The target is an SCP2 domain-containing protein from a Pseudomonadota bacterium.

Target sequence: MTIIDILQRGVDFSNTDEMTKEMLADFKDHRVGMKLDHEELTLVVKEGVISIEMGMQLDACHAAMQMKTIDVCSAIDNSFDLMEIREKGQLLKGDPTDMNIAVHFMATFPYFDAMVRLYQDDAGFREMVDQVKASL

Starting binder: MDKMLDGPSEEVQKLVLYLVVLAFVNDDALEFVKRLKKAPKEEYPKILKEAFEHLREKYGIDVEDVDKKFDKFAEKYLRHRRERQ

The predicted pose of the binder on its target:
């Protein structure tokens, strides 16, 4: 059981959950890199559908951030809010003067919000998150 | 972020969300978000005014030219939070 299994379960939920689908619907093309300890991946929102690509080619990303796996788990189990991940993380690609760059991170907010709700509502997902967090 | 979005008016909630989005790329915006997290809700309008005046002066960011994509997202996001509660 890894953080990737958690994130993929979140993707599957987000693409079937009507609330999340509505919030994603207007986002056309967003590639957000994530470096989680030693794992690299890209969250892709394309035509309102979210997916995970393993690996991160920074030049192909619109935005990217490094964060610890345990902090992501803590955002999902609602021990942290999403801003605490930003406070503890490190920006890998972004322009502090460009709101369009910040919008790429915004495109991922419905996905993270969906995982918080899934953690609260689904015992299986809760067990996955708690198990991975405890192993870290 | 959930705590910062509880209690203030819808217009204040939009400004908080706008600042939160900026904070992902802008360290000054992040510091203002940290102030919001520690402050009582009645202080939010004053803190937000200070934040956006600072961001305008230092970075040329103008909250009054809010992107329609952000407005549309904010309305959906805040509506869904209310419906979830």
């Amino acid at each position: 059981m890894t953080i990737i299994d958690i994130l993929q379960r979140g993707v599957d939920f987000s693409n079937t959950d009507e609330m999340t689908k509505e919030m994603l619907a207007d986002f056309k093309d967003h590639r957000v890199g994530m470096k989680l300890d030693h794992e690299e991946l890209t969250l892709v929102v394309k035509e309102g559908v979210i997916s995970i690509e393993m690996g991160m080619q920074l030049d192909a990303c619109h935005a990217a951030m490094q964060m610890k796996t345990i902090d992501v788990c803590s955002a999902i189990d609602n021990s942290f809010d999403l801003m605490e991940i930003r406070e503890k993380g490190q920006l890998l690609k972004g322009d502090p003067t460009d709101m369009n760059i910040a919008v790429h991170f915004m495109a991922t907010f419905p996905y993270f919000d969906a995982m918080v709700r899934l953690y609260q509502d689904d015992a299986g997902f809760r067990e996955m998150v708690d198990q991975v967090k405890a192993s870290l | 972020m959930d705590k910062m979005l509880d209690g203030p008016s819808e217009e204040v909630q939009k400004l908080v969300l706008y600042l939160v989005v900026l904070a992902f790329v802008n360290d000054d915006a992040l510091e203002f978000v940290k102030r919001l997290k520690k402050a009582p809700k009645e202080e939010y309008p004053k803190i937000l005014k200070e934040a956006f005046e600072h961001l305008r002066e230092k970075y040329g960011i103008d909250v009054e030219d809010v992107d329609k994509k952000f407005d549309k997202f904010a309305e959906k996001y805040l509506r869904h939070r209310r419906e979830r509660q």

Every structure and change in binding described here is a computational prediction, not an experimental observation.

Problem: Binder I61, in a loop, grazes target P96 and T97, while binder R79 forms a salt bridge with target E22. Suppose I61→M and R79→K were present. Would the binder be predicted to bind more poorly?

Solution: No, about as well as before, so the starting design remains the parent, the design to beat. M61 rests against target T97 and M99, but K79 hardly reaches target E22. The gain and loss may cancel, or neither may matter much.

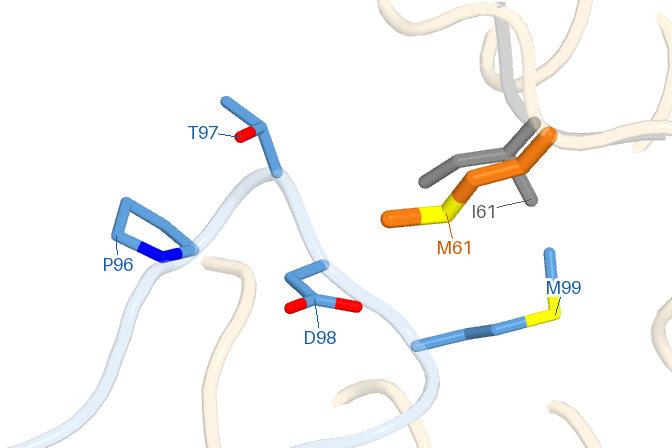
I61→M beside target P96, T97 and M99, with the old side chain gray, the new one orange and target residues blue. These views use one predicted model apiece and draw its polar contacts as dashes; the text follows the consensus of the predictions, so the two can differ.

Problem: Binder V33, on helix 2, leans on target M83. Is the V33→R mutant predicted to bind less or more avidly than the parent?

Solution: About equally avidly, and the parent stays. R33 leaves target M83 for a salt bridge with target E87, while binder F24 slips off target L82 and M83. The new charge pair probably just makes up for the lost packing.

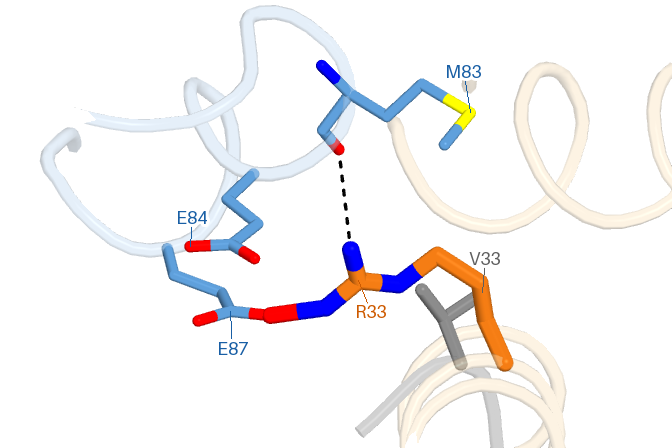
V33→R with target M83, E84 and E87.

Problem: Binder F24 nestles among target L82, M83, R86, F105 and F109. Binder H80 touches target M19 and M23 and hydrogen-bonds to target E22. If the binder carried F24→L and H80→F, would its modelled binding get stronger?

Solution: No, it would weaken, and both changes are dropped. L24 keeps a backbone hydrogen bond to target R86 but otherwise reaches only target F109. F80 retains the methionine contacts and loses its hydrogen bond. Either loss could be responsible.

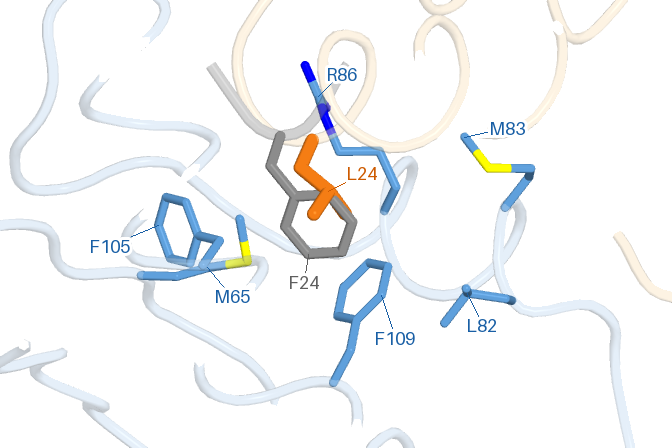
F24→L among target L82, M83, R86, F105 and F109.

Problem: Binder R84, at the end of helix 4, pairs with target D121 but also lies against the like-charged target R117. Suppose R84→H were present. Would predicted binding suffer?

Solution: No, it holds about level, and the parent is unchanged. H84 touches target M19 instead. Repulsion and salt bridge disappear together, which may be an even trade.

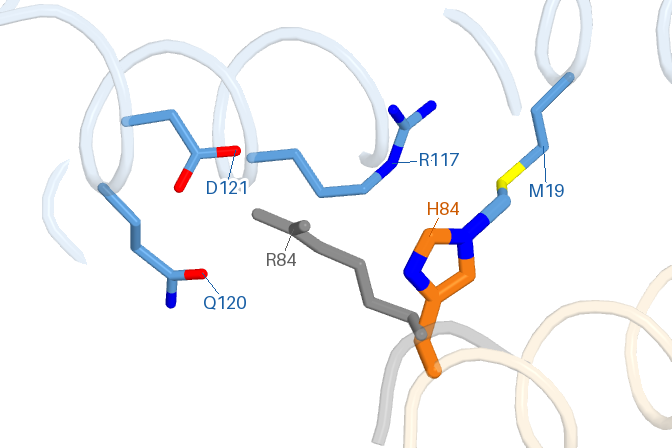
R84→H near target M19, R117 and D121.

Problem: R84→L puts a hydrophobic side chain in place of that same binder arginine, next to target R117 and D121. Does the model have this mutant binding less or more avidly than the parent?

Solution: About equally avidly, so R84 stays. L84 lies against target M19 and R117. With arginine, histidine and leucine faring alike, this position seems to contribute little overall.

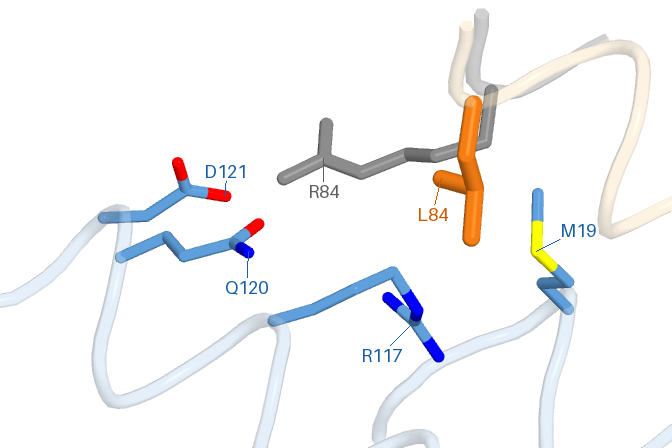
R84→L near target M19, R117 and D121.

Problem: The backbone of binder M1 hydrogen-bonds to target D81, and binder Y18 touches target M99. If the binder carried M1→I and Y18→F, would we expect stronger binding?

Solution: No, predicted binding stays about the same, and neither change is kept. I1 only skims target D81 and L82, and F18 has no consistent partner. The original contacts look dispensable.

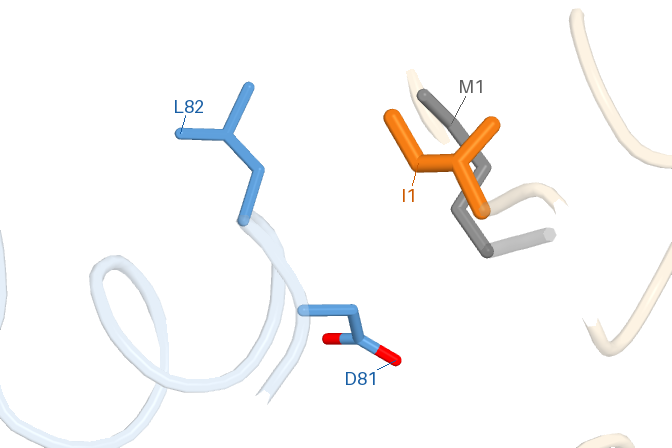
M1→I beside target D81 and L82.

Problem: Binder A23, on helix 1, meets the target through a backbone hydrogen bond to R86. Suppose A23→Q were present. Would the computed binding be poorer?

Solution: No, better, and this mutant becomes the parent. Q23 preserves that bond, lies along target R86 and adds a hydrogen bond to the backbone of target M83. Glutamine's length and polar tip probably let it use surface that alanine cannot reach, even though neighbouring binder F24 gives up target L82 and M83.

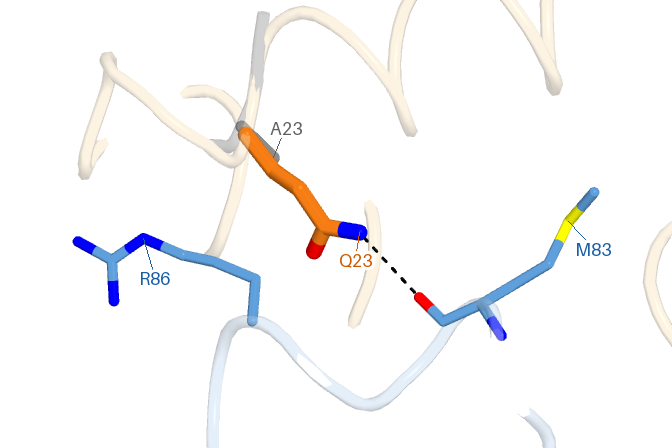
A23→Q with target M83 and R86.

Problem: Binder Y59 touches target T97. Binder K76 lies against target E22 and M23, hydrogen-bonds to the E22 backbone and forms a salt bridge with target D26. With Y59→F and K76→E, is binding predicted to be less or more avid?

Solution: Far less avid, so the parent stands. F59 still touches target T97, but E76 loses the lysine's interactions and brings a negative charge close to target E22. Charge reversal beside an acidic patch is the likelier culprit, although it is not tested alone.

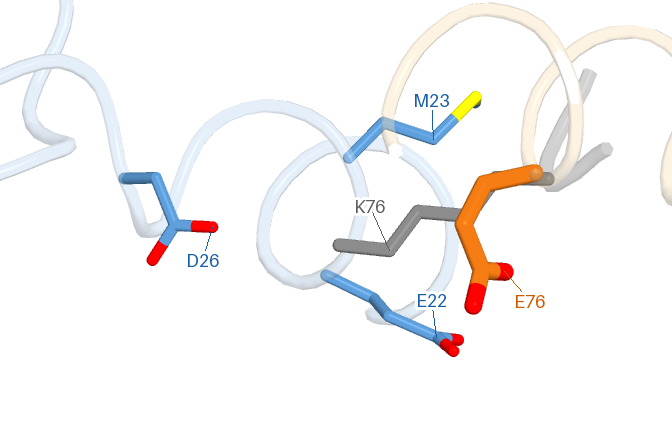
K76→E facing target E22, M23 and D26.

Problem: Binder V25 sits among target P96, I101, A102 and F105, and binder H80 still meets target M19, E22 and M23. If the binder carried V25→R and H80→W, would its predicted binding get stronger?

Solution: No, it would weaken greatly, and the mutant is discarded. The model cannot place it on the target with any certainty, so there are no new contacts to interpret. A long, charged arginine plausibly fits badly in valine's hydrophobic niche, but the bulky tryptophan may share the blame.

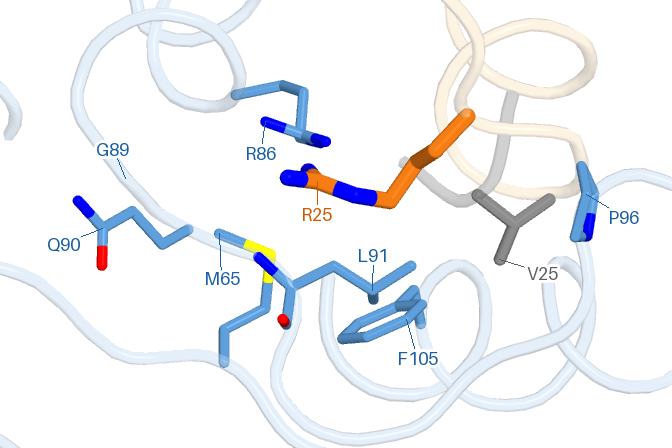
V25→R, with the mutant laid onto the parent's pose, among target M65, R86, L91, P96 and F105.

Problem: Binder V20 touches target M83, and binder F70 touches target V103 and M106. Suppose V20→K and F70→M were present. Would this be a poorer binder in the model?

Solution: No, a better one, and both changes pass into the new parent. K20 keeps the contact with target M83 and adds a salt bridge to target D81, while M70 stays on target M106. The added charge pair could help, as could methionine's flexibility, but their effects cannot be separated.

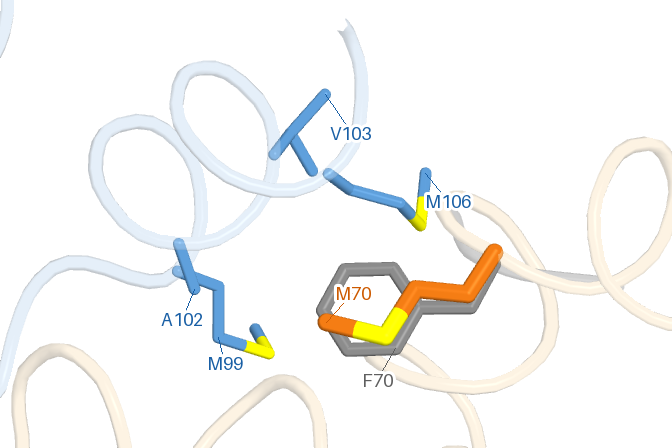
F70→M near target M99, A102, V103 and M106.

Problem: Binder Q23 engages target M83 and R86, and binder F24 now contacts target M65, I85, R86, F105 and F109. Is a mutant with Q23→D and F24→E expected to bind less or more avidly?

Solution: Far less avidly by prediction, with no reliable bound arrangement, so the parent is retained. Acids might seem natural partners for target R86, but the surroundings of binder position 24 are largely hydrophobic. Burying a charge there is probably costly, and losing the glutamine may add to the damage.

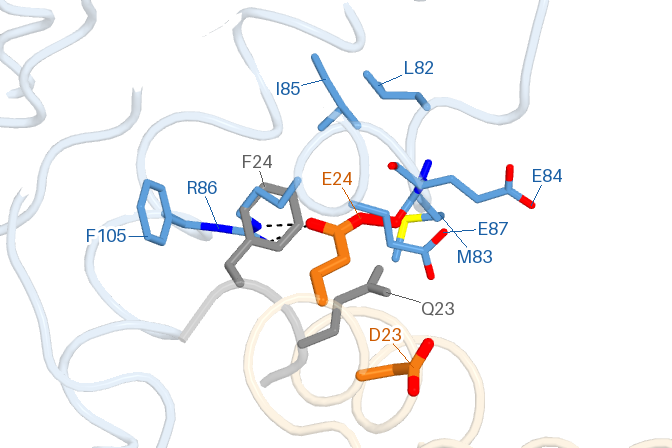
Q23→D and F24→E near target L82, M83, I85, R86 and F105.

Problem: Binder F73, on helix 4, contacts target F27, M106, F109 and P110. If the binder carried F73→L, would computed binding strengthen?

Solution: No, it would fall sharply, and F73 stays. L73 still reaches target F27 and M106 but misses F109 and P110. Hydrophobicity alone seems insufficient here, and the broad aromatic ring is probably needed to span the patch.

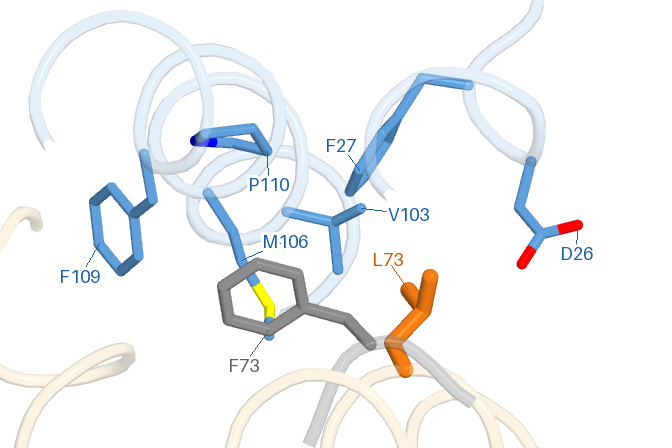
F73→L among target F27, M106, F109 and P110.

Problem: Binder V21, on helix 1, touches target A102, M106 and F109. Suppose V21→F were present. Would modelled binding get worse?

Solution: No, it is about as good as before, and the parent is unchanged. F21 trades target A102 for M83 and keeps M106 and F109, while binder F24 loses target F109. The ring fits, but perhaps at its neighbour's expense.

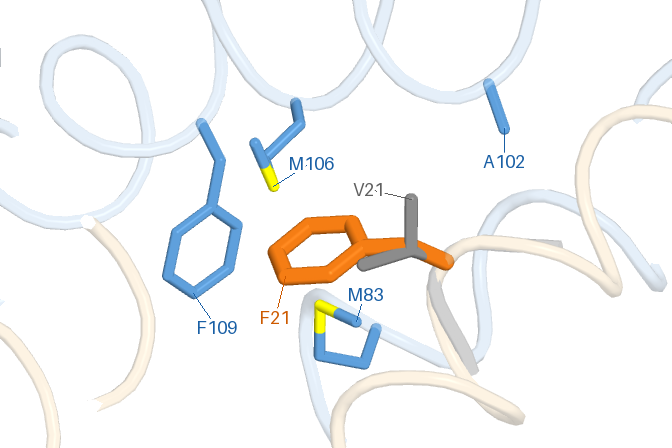
V21→F with target M83, A102, M106 and F109.

Problem: Binder K69 lies along target M99 and V103 and hydrogen-bonds to target N100, while binder F73 covers target F27, M106, F109 and P110. With K69→E and F73→L together, is predicted binding less or more avid than the parent's?

Solution: Much less avid, and the pair is rejected. E69 turns to a salt bridge with target K28, and L73 touches only target D26 and F27. Since F73→L is very damaging alone, this says little about K69→E except that its salt bridge brings no rescue.

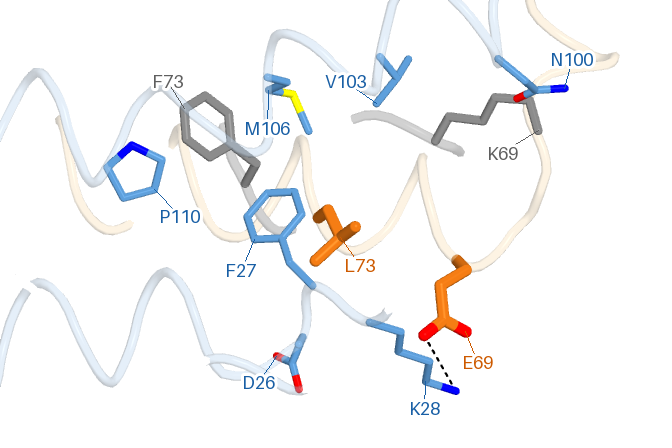
K69→E and F73→L near target D26, F27, K28, N100, V103 and M106.

Problem: K69→I replaces only that binder lysine, the partner of target M99, N100 and V103. If the binder carried it, would predicted binding get stronger?

Solution: No, it would become far weaker, so K69 remains. I69 contacts target F27 instead, and binder Q23 and F24 no longer lie against target R86, suggesting that the whole binder shifts. Lysine probably helps hold it in place with a long stem for packing and a tip that can donate a hydrogen bond, a combination that neither isoleucine nor glutamate offers.

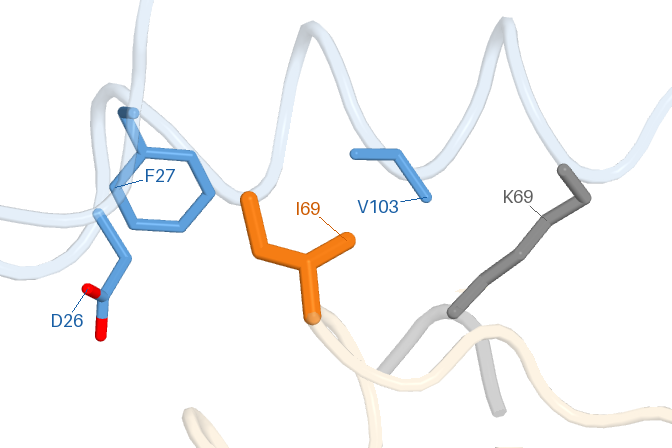
K69→I, with the parent laid onto the mutant's pose, near target D26, F27 and V103.

Problem: Binder V21 touches target A102, M106 and F109, and binder F24 touches target M65, I85, R86, F105 and F109. Suppose V21→F and F24→L were both present. Would the model call this a poorer binder?

Solution: No, a better one, and it takes over as parent. F21 contacts target L82, M106 and F109, while L24 settles against target L82, R86 and F105. V21→F alone makes little difference on the same parent, so the leucine matters here. Yet F24→L is also part of an earlier, weaker mutant that has V21 and H80→F. One reading is that the two sites share space: a ring at 21 covers what leucine cannot, and leucine leaves that ring room.

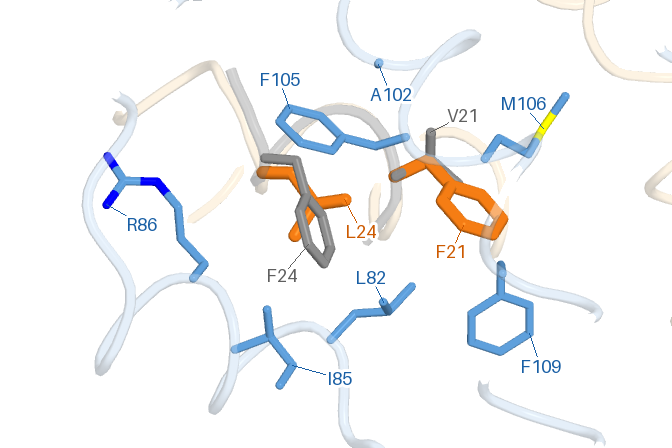
V21→F and F24→L among target L82, R86, F105, M106 and F109.

Problem: Binder M1 now has no lasting contact with the target, and binder K37 touches target M83. Is the mutant with M1→Q and K37→E predicted to bind less or more avidly?

Solution: About equally avidly, so neither change is adopted. Q1 just brushes target S79, and E37 still rests on target M83. That contact probably uses the side chain's stem, making the charge at its tip unimportant.

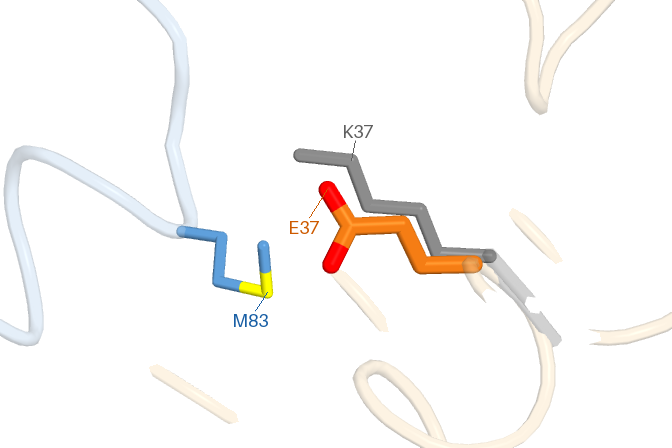
K37→E beside target M83.

The best design carries V20→K, V21→F, A23→Q, F24→L and F70→M. It is predicted to bind far better than the starting design, and the model is confident of its interface.

Final binder: MDKMLDGPSEEVQKLVLYLKFLQLVNDDALEFVKRLKKAPKEEYPKILKEAFEHLREKYGIDVEDVDKKMDKFAEKYLRHRRERQ

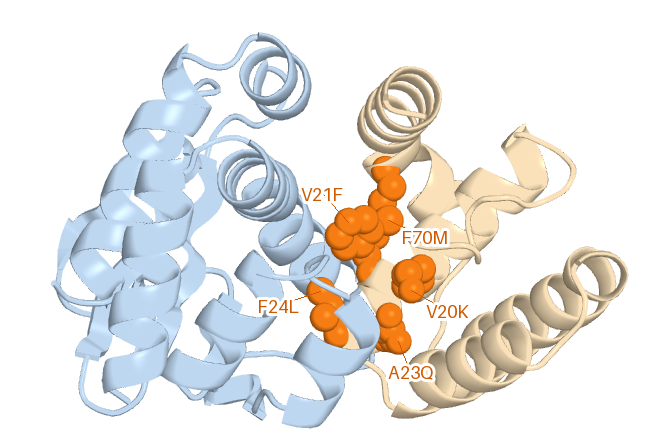
The final complex, with the target pale blue, the binder pale orange and side chains that differ from the start as orange spheres.

The predictions favor a binder that covers the target's hydrophobic surface with carefully sized side chains. On helix 1, F21 and L24 work as a pair against target L82, F105, M106 and F109, with the compact V25 beside target L91, I101 and F105. On helix 4, position 73 favors phenylalanine over leucine for spanning target F27, M106, F109 and P110.

Around that core, the model favors long side chains with polar tips: binder Q23 by target M83 and R86, K69 by target M99, N100 and V103, and probably K76 by the acidic target E22 and D26. Binder K20 and M70 help as a pair, although K20's salt bridge does not persist in the final model. Binder positions 1, 18, 33, 37, 61, 79 and 84 tolerate the replacements tried.

The clearest things to avoid are leucine at binder position 73 and isoleucine at 69. On the less direct evidence of paired changes, the predictions also argue against acids at 23, 24 and 76, arginine at 25, and aromatic replacements for H80.